Mutating a minibinder against a bacterial carboxymuconolactone decarboxylase-like protein

The target was a largely helical bacterial protein containing a carboxymuconolactone decarboxylase-like domain. The site was built mainly from helices and combined hydrophobic side chains, glycine-rich stretches with accessible backbone, and several polar residues.

Target sequence: MQRIHSVEPDKAQGRTRELLDAAEKTFGTVPNVARVMANSPAVLDSFLALTAAMGGARIGGTLHHQIKLAASEANTCAYCNSILTHLGGQVGMSAADMIEGRKAAASDPRTDAALKFARAVLETRGKVGNGHLSAVRNAGFGDAEVVEIVASVAVACFTNFLNNVADTALDVPRAEPLRA

Starting binder, 72 residues: EPEYERFERYAKNLNGLTEEEAKAFLKRNPGDRDFFKELLKKQFGIDFDDDDDDDDELVKRVLALIAMFRFL

Predicted structure:
């Protein structure tokens, strides 16, 4: 059962209403996690601004999505796994592709190296060993991309933590749990 | 090439563009426009004809899909 109120867009007023309208314009809908964020206009505003600023990040949307899958699996966020799986499917990611991302893996060696680095960032809380940094650089990621990978992990953790605290109600089909 | 990598390639062409700039870009680039039309048809069952009135809706849905996939 959800533990933080989801603001109702139709009843919202003032700054909260303006930000929910901006979320709808940006995403085409107001996902439940945005309704949870809307309890704090500062948080929703900051999330939307970060989204706008990062629109052209060098790592691209696919790697960012895969990093979020890896973080969301590690943080056991059912809402996050479910919405990321749904969105991945909408752009042609297979179930197998999403399971690989949740395991911090990919068949493409460059992508796989980035996901291993992202997992190391997550597990060590940023105190990665020199070997992990060397491996991601050897795969062709420069300083800008390394910074972006770190930012992607942090953004994923923010939504993972919020949705786990809120027990955010699903607004998409539940993602299948990983099997042994 | 996996479908989601094709999506990202086409999405990168819209990086940094306003809604109006993306609309103009898709008008000038029928290959990109056709890719997104087919994606929306395949994934959402939405059929866009070649009518100029549909261009605003196409652009809005494409930009929303990109934003959701990248940042939500």
């Amino acid at each position: 059962m959800q533990r933080i109120h989801s603001v109702e867009p139709d009843k919202a007023q003032g700054r909260t209403r303006e930000l929910l309208d901006a979320a709808e314009k940006t995403f085409g809908t107001v996902p439940n996690v945005a309704r949870v964020m809307a309890n704090s206009p500062a948080v929703l505003d900051s999330f939307l601004a970060l989204t706008a600023a990062m629109g052209g990040a060098r790592i691209g949307g696919t790697l960012h999505h895969q990093i979020k899958l890896a973080a969301s699996e590690a943080n056991t966020c059912a809402y996050c796994n479910s919405i990321l799986t749904h969105l991945g499917g909408q752009v042609g990611m297979s179930a197998a592709d999403m399971i690989e991302g949740r395991k911090a893996a990919a068949s493409d060696p460059r992508t796989d190296a980035a996901l291993k680095f992202a997992r190391a960032v997550l597990e060590t809380r940023g105190k990665v060993g020199n070997g992990h940094l060397s491996a991601v650089r050897n795969a062709g990621f420069g300083d800008a991309e390394v910074v972006e990978i770190v930012a992607s992990v942090a953004v994923a953790c923010f939504t993972n933590f919020l949705n786990n605290v809120a027990d955010t109600a699903l607004d998409v089909p539940r993602a299948e749990p990983l099997r042994a | 090439e996996p479908e989601y990598e094709r999506f990202e390639r086409y999405a990168k062409n819209l990086n940094g563009l306003t809604e109006e700039e993306a609309k103009a870009f898709l008008k000038r680039n029928p290959g990109d426009r056709d890719f997104f039309k087919e994606l929306l048809k395949k994934q959402f069952g939405i059929d866009f004809d070649d009518d100029d009135d549909d261009d605003d809706e196409l652009v809005k849905r494409v930009l929303a899909l990109i934003a959701m996939f990248r940042f939500l």

At the start, the binder's first helix lay against target G61, T62 and V91, its third helix met Q90, and its fourth helix and C-terminus reached F27, L87 and their neighbors. Nothing here was measured: every structure and every effect is a prediction. Each mutant was made from the running best and compared with it.

1. E8R was predicted to be strongly deleterious. In the binder's first helix, E8 had hydrogen bonded to the backbone of target G61. Arginine kept no stable contact, and the binder adopted another pose. A likely reason is that this backbone needed a hydrogen bond acceptor, which a carboxylate supplies and an arginine side chain does not.

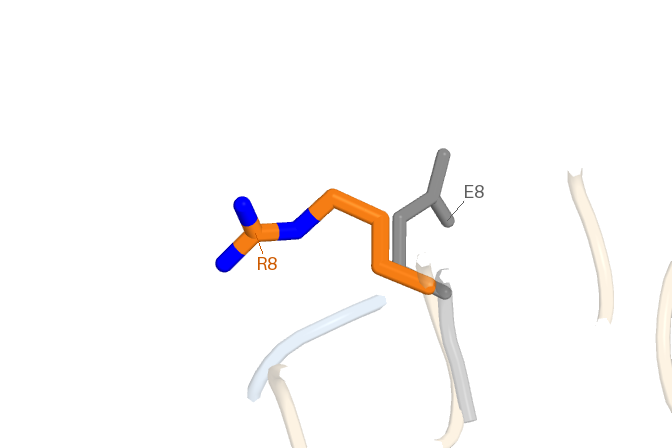
E8R, with no target residue near enough to draw; close-ups show the old side chain in gray, the new one in orange and target residues in blue. Each close-up shows one of several predicted models, with close polar atoms joined by dashes; some don't hold up in repeat predictions, and the text doesn't count them.

2. F71Y was predicted to weaken binding. Binder F71, near the end of the fourth helix, rested against target T51, M54 and G55. Tyrosine kept those neighbors and added hydrogen bonds to the backbone of M54 and G55, so the contacts do not explain the loss. Possibly the bonds failed to repay the cost of taking the hydroxyl out of water.

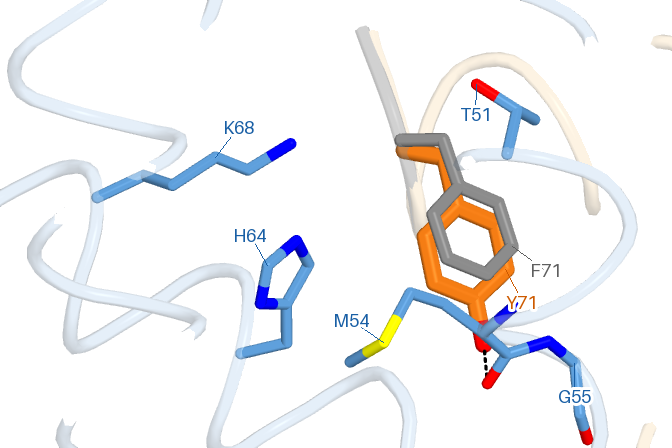
F71Y with target T51, M54, G55, H64 and K68.

3. N15L + F71R was far inferior by the score. The binder changed pose: its loop residue 15 went from grazing target G55 to grazing K25 and T26, while R71 lay against A49 and A52. Replacing an interface aromatic with a charge is a plausible cause, but the two mutations could not be separated.

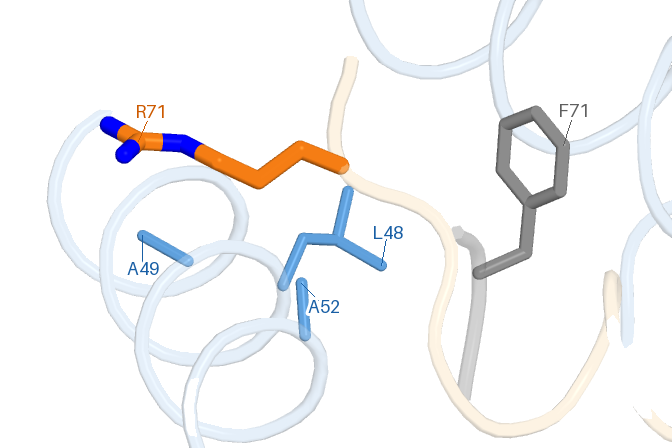
F71R with target L48, A49 and A52.

4. A67M lowered the predicted affinity. The small alanine in the binder's fourth helix had fitted against target T26 and F27, whereas methionine reached L19 and the pose shifted. Binder Y4 and F44 found new contacts, but E8 lost its hydrogen bond to target G61 and binder A64 left F27. There was probably too little room for the longer side chain.

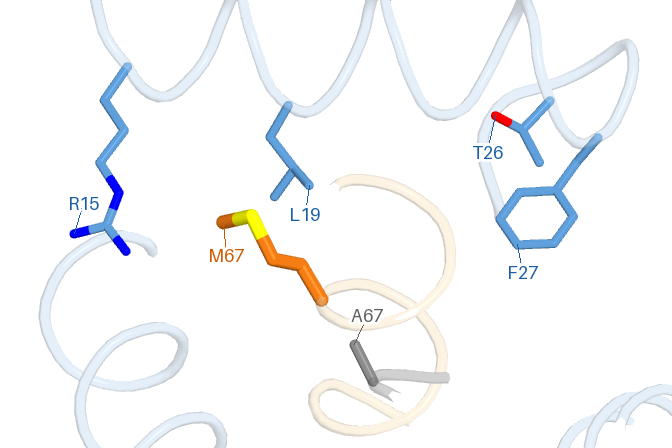
A67M with target R15, L19, T26 and F27.

5. F7L made the binder much less likely to bind, by the model. F7, in its first helix, had leaned on target V91, and the mutant could not be placed reliably on the target. Leucine is also hydrophobic, so the ring's size or shape may have mattered, either for covering V91 or for supporting the binder's own fold.

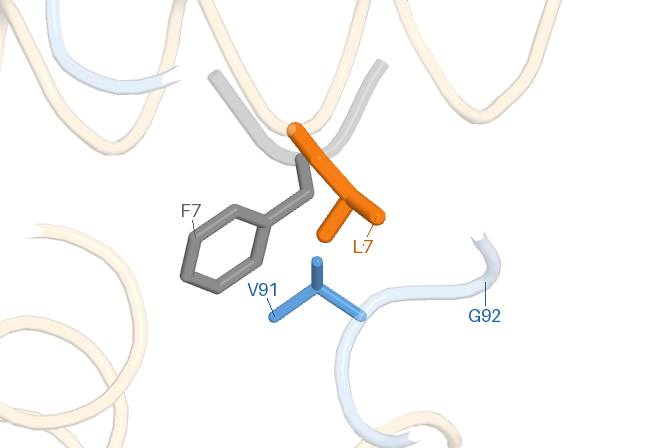
F7L with target V91 and G92.

6. E8K was predicted to weaken binding greatly. No trustworthy complex emerged, so the lysine's contacts could not be read. Like arginine, it removed the carboxylate that had bonded to the backbone of target G61, which supports the idea that this position needed an acceptor.

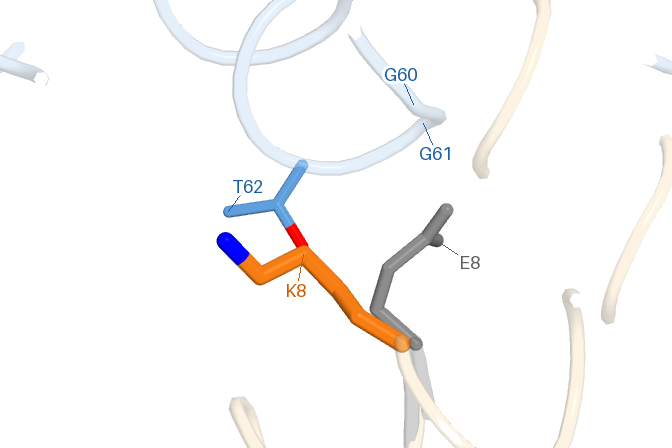
E8K with target G60, G61 and T62.

7. E3Y was inferior by the score. Near the binder's N-terminus, both glutamate and tyrosine only brushed target V91 and G92. The ring gained no real contact, and the interface offers no clear explanation for the decline.

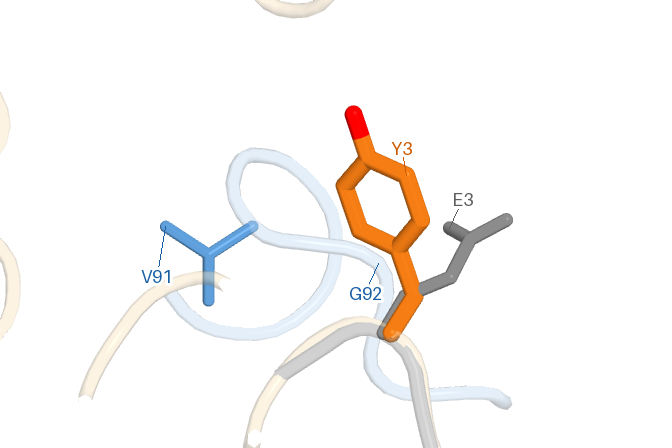
E3Y with target V91 and G92.

8. N15Y gave a much lower predicted affinity. The asparagine, in the loop after the binder's first helix, had only skimmed target G55, yet the mutant had no dependable placement. A bulky ring may have crowded that stretch of target backbone or disturbed the binder's loop.

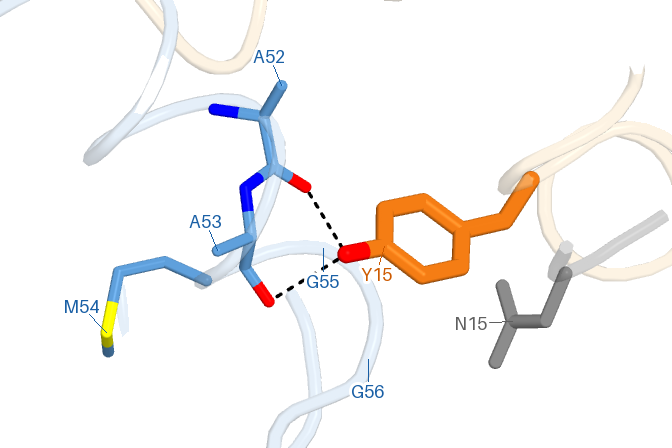
N15Y with target A52, A53, M54, G55 and G56.

9. K12E + F69G was predicted to be deleterious. Binder F69 had sat among target T62, H65, G88, V91 and M93, while K12 was at the fringe near G60. In a different pose, E12 formed a salt bridge with target R15, and G69 made backbone hydrogen bonds to T51 and A52. Losing the well-surrounded ring may have released the original pose, though neither mutation was tested alone.

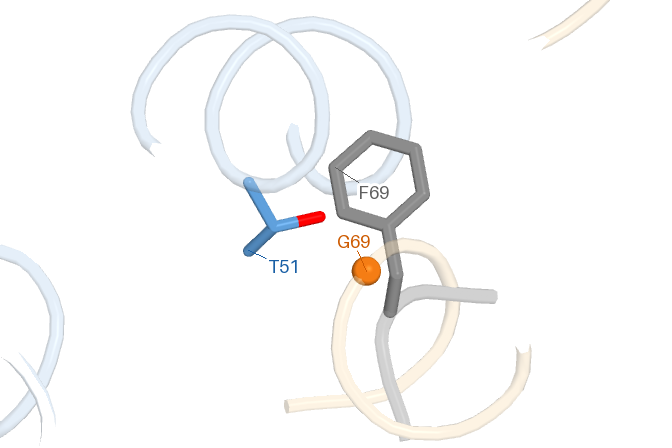
F69G with target T51.

10. E8D was predicted to strengthen binding and became the running best. Glutamate had bonded to the backbone of target G61, and aspartate bonded to that of both G61 and T62 while also touching G60. The shorter side chain presumably held the carboxylate at a better distance, consistent with the losses for arginine and lysine. Elsewhere, binder N15 gained a hydrogen bond to the backbone of target G55, and binder M68 and R70 reached P31 and G55, respectively. Binder A67 lost target T26, and F69 lost T62 and its hydrogen bond to H65.

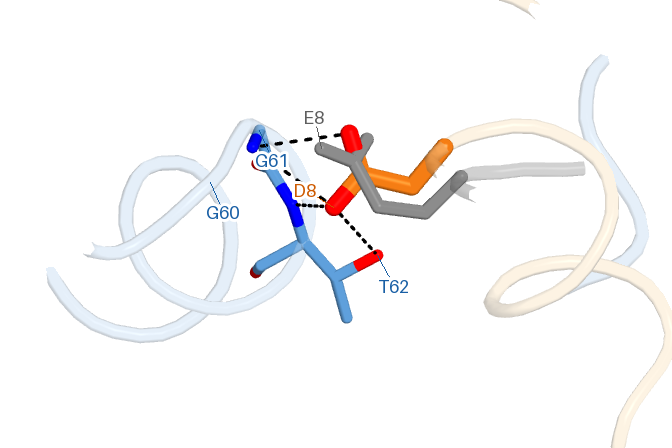
E8D with target G60, G61 and T62.

11. K12L was predicted to be highly deleterious. The lysine, in the binder's first helix, had made only glancing contact with target R58 and G60, and leucine made none that persisted. Binder D8 lost its contact with G60, and N15 its hydrogen bond to G55. The damage may therefore have been indirect, through a disturbance of neighboring binder residues.

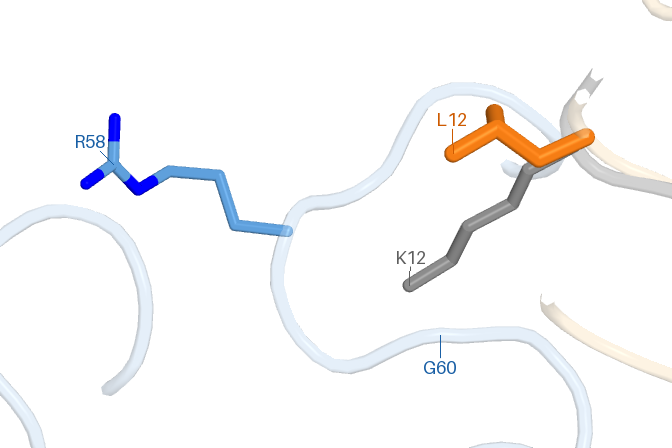
K12L with target R58 and G60.

12. F69Y + L72I raised the predicted affinity, and both mutations were carried forward. Binder Y69 kept the phenylalanine's current neighbors, target G61, H65, L87 and V91. At the C-terminus, isoleucine retained target P31, I83 and L87 and the backbone hydrogen bond to K68, and added L84. Binder E5 also gained target T62, while D8 lost G60. Isoleucine's branching may have suited this hydrophobic patch, but neither mutation can be credited alone.

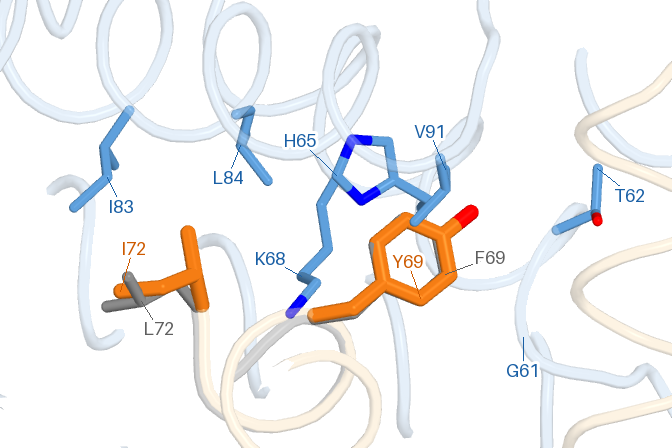
F69Y + L72I with target G61, T62, H65, K68, I83, L84 and V91.

13. F71M made binding less likely, by the model. By this stage, binder F71 occupied a hydrophobic pocket formed by target F27, P31, A34, M37, F47 and L48. Methionine kept F27 and L48 but otherwise lay toward T51 and A52. Despite some gains elsewhere, the binder also lost contacts made by E5, N15 and M68. A flexible chain probably filled the pocket less well than a flat, nonpolar ring.

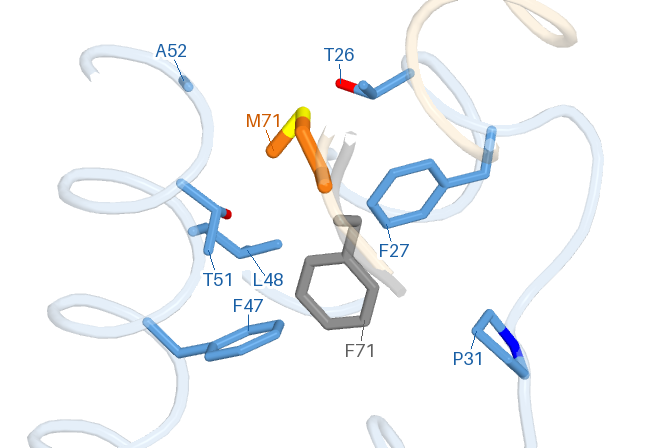
F71M with target T26, F27, P31, F47, L48, T51 and A52.

14. N15T was predicted to be neutral, and the running best was unchanged. Threonine gave up the hydrogen bond to the backbone of target G55 and only grazed that residue, while binder D8 gained a hydrogen bond to target T62. Set beside the earlier tyrosine mutant, this suggests that modest size mattered more here than the bond itself.

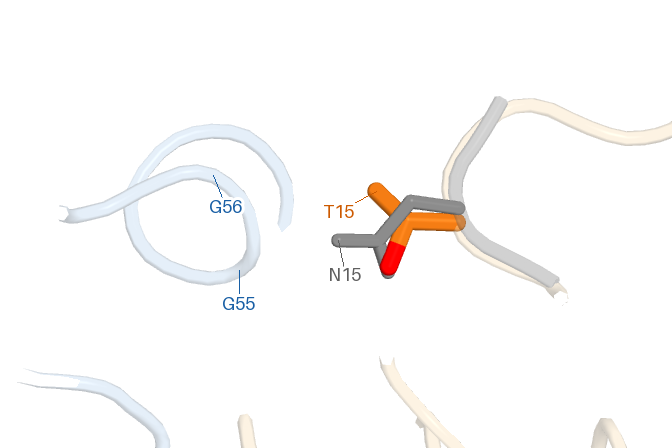
N15T with target G55 and G56.

15. R70F + I72F was predicted to weaken binding. Binder F70 touched target M54, G55 and G61 but lacked the backbone hydrogen bond that R70 had made to target K68. F72 kept most of isoleucine's contacts, trading target L84 for V33. Binder E3, E5 and N15 lost contacts, although Y4 and D8 gained hydrogen bonds. The added bulk may have unsettled the fit, and either ring could have been responsible.

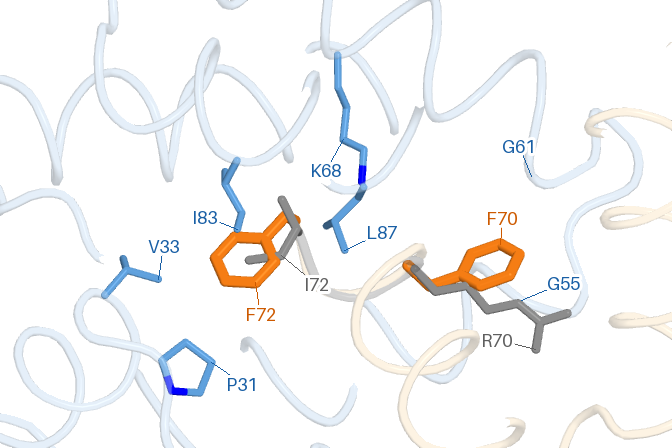
R70F + I72F with target P31, V33, G55, G61, K68, I83 and L87.

16. F71N + I72K left the binder far less likely to bind, by the model, and its position on the target was uncertain. Binder F71 had filled the pocket around target F27 and F47, and I72 had covered P31, I83, L84 and L87. Polar and charged replacements would be costly to bury there, although their separate effects are unknown.

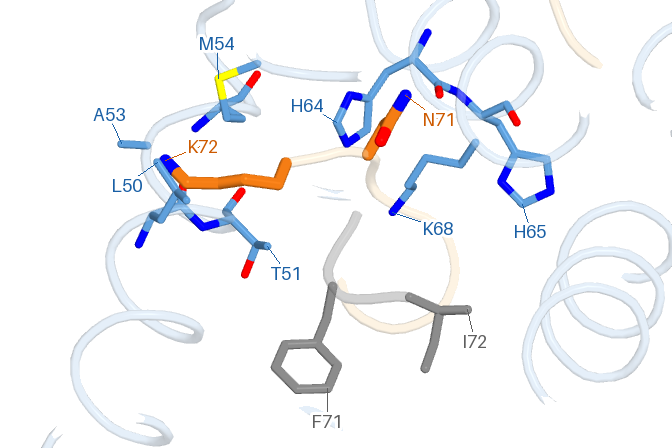
F71N + I72K with target L50, T51, A53, M54, H64, H65 and K68.

17. F44M was predicted to be beneficial and was kept. In the binder's third helix, methionine lay against target Q90 just as phenylalanine had. The gains appeared elsewhere, with binder Y4 forming a backbone hydrogen bond to target T62 and binder Q43 reaching G92. The flexible side chain may have let the helices settle closer, but its own contact does not explain the improvement.

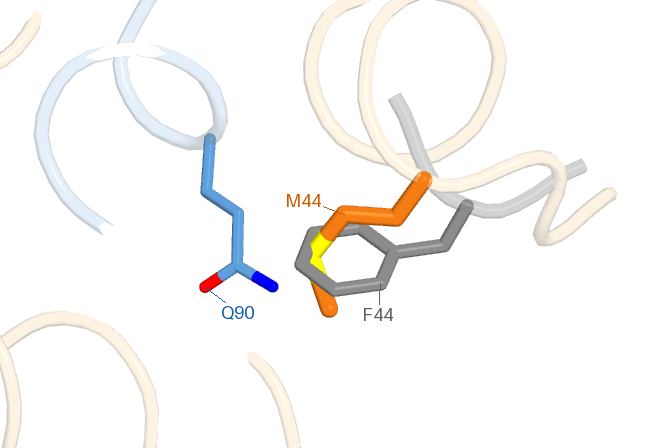
F44M with target Q90.

The overall best design carried E8D + F44M + F69Y + L72I. It was far superior to the starting binder by the score, and its interface was predicted with confidence.

Final sequence: EPEYERFDRYAKNLNGLTEEEAKAFLKRNPGDRDFFKELLKKQMGIDFDDDDDDDDELVKRVLALIAMYRFI

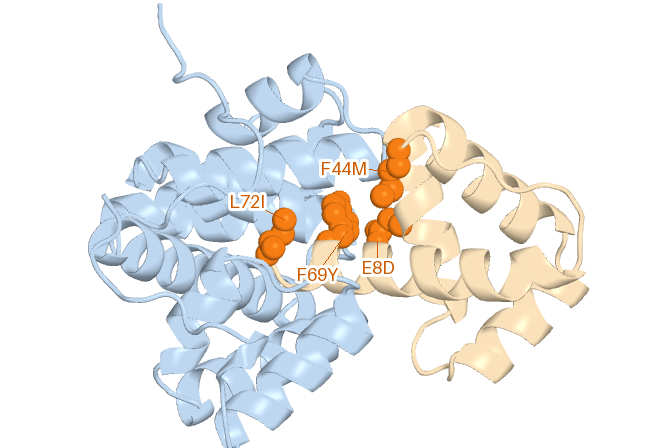
The whole final complex, with the target in pale blue, the binder in pale orange and the side chains that differ from the start as orange spheres.

Against this target, the predictions favored a short carboxylate at binder position 8, facing the backbone of target G61 and T62, together with a hydrophobic C-terminal end. Binder position 71 did best with phenylalanine, which ended up in the pocket around target F27, M37 and F47. An aromatic at 69, beside target H65 and V91, and a branched aliphatic at 72, against I83, L84 and L87, completed that end, with tyrosine and isoleucine supported only as a pair.

Around target Q90 and V91, the predictions favored phenylalanine at binder position 7 and methionine at 44. They also favored alanine at 67, beside target F27, a small polar residue at 15, and the original lysine at 12. Binder Y4, A64, L65 and M68 contributed to the interface too, but were never varied.

The changes to avoid, by these predictions, were a positive charge at binder position 8, extra bulk at 15 or 67, tyrosine at 3, leucine at 7 or 12, and polar or flexible substitutes for F71. Mutants that removed the ring at 69 or placed a charge or an aromatic at 72 also fared worse, although each carried a second mutation.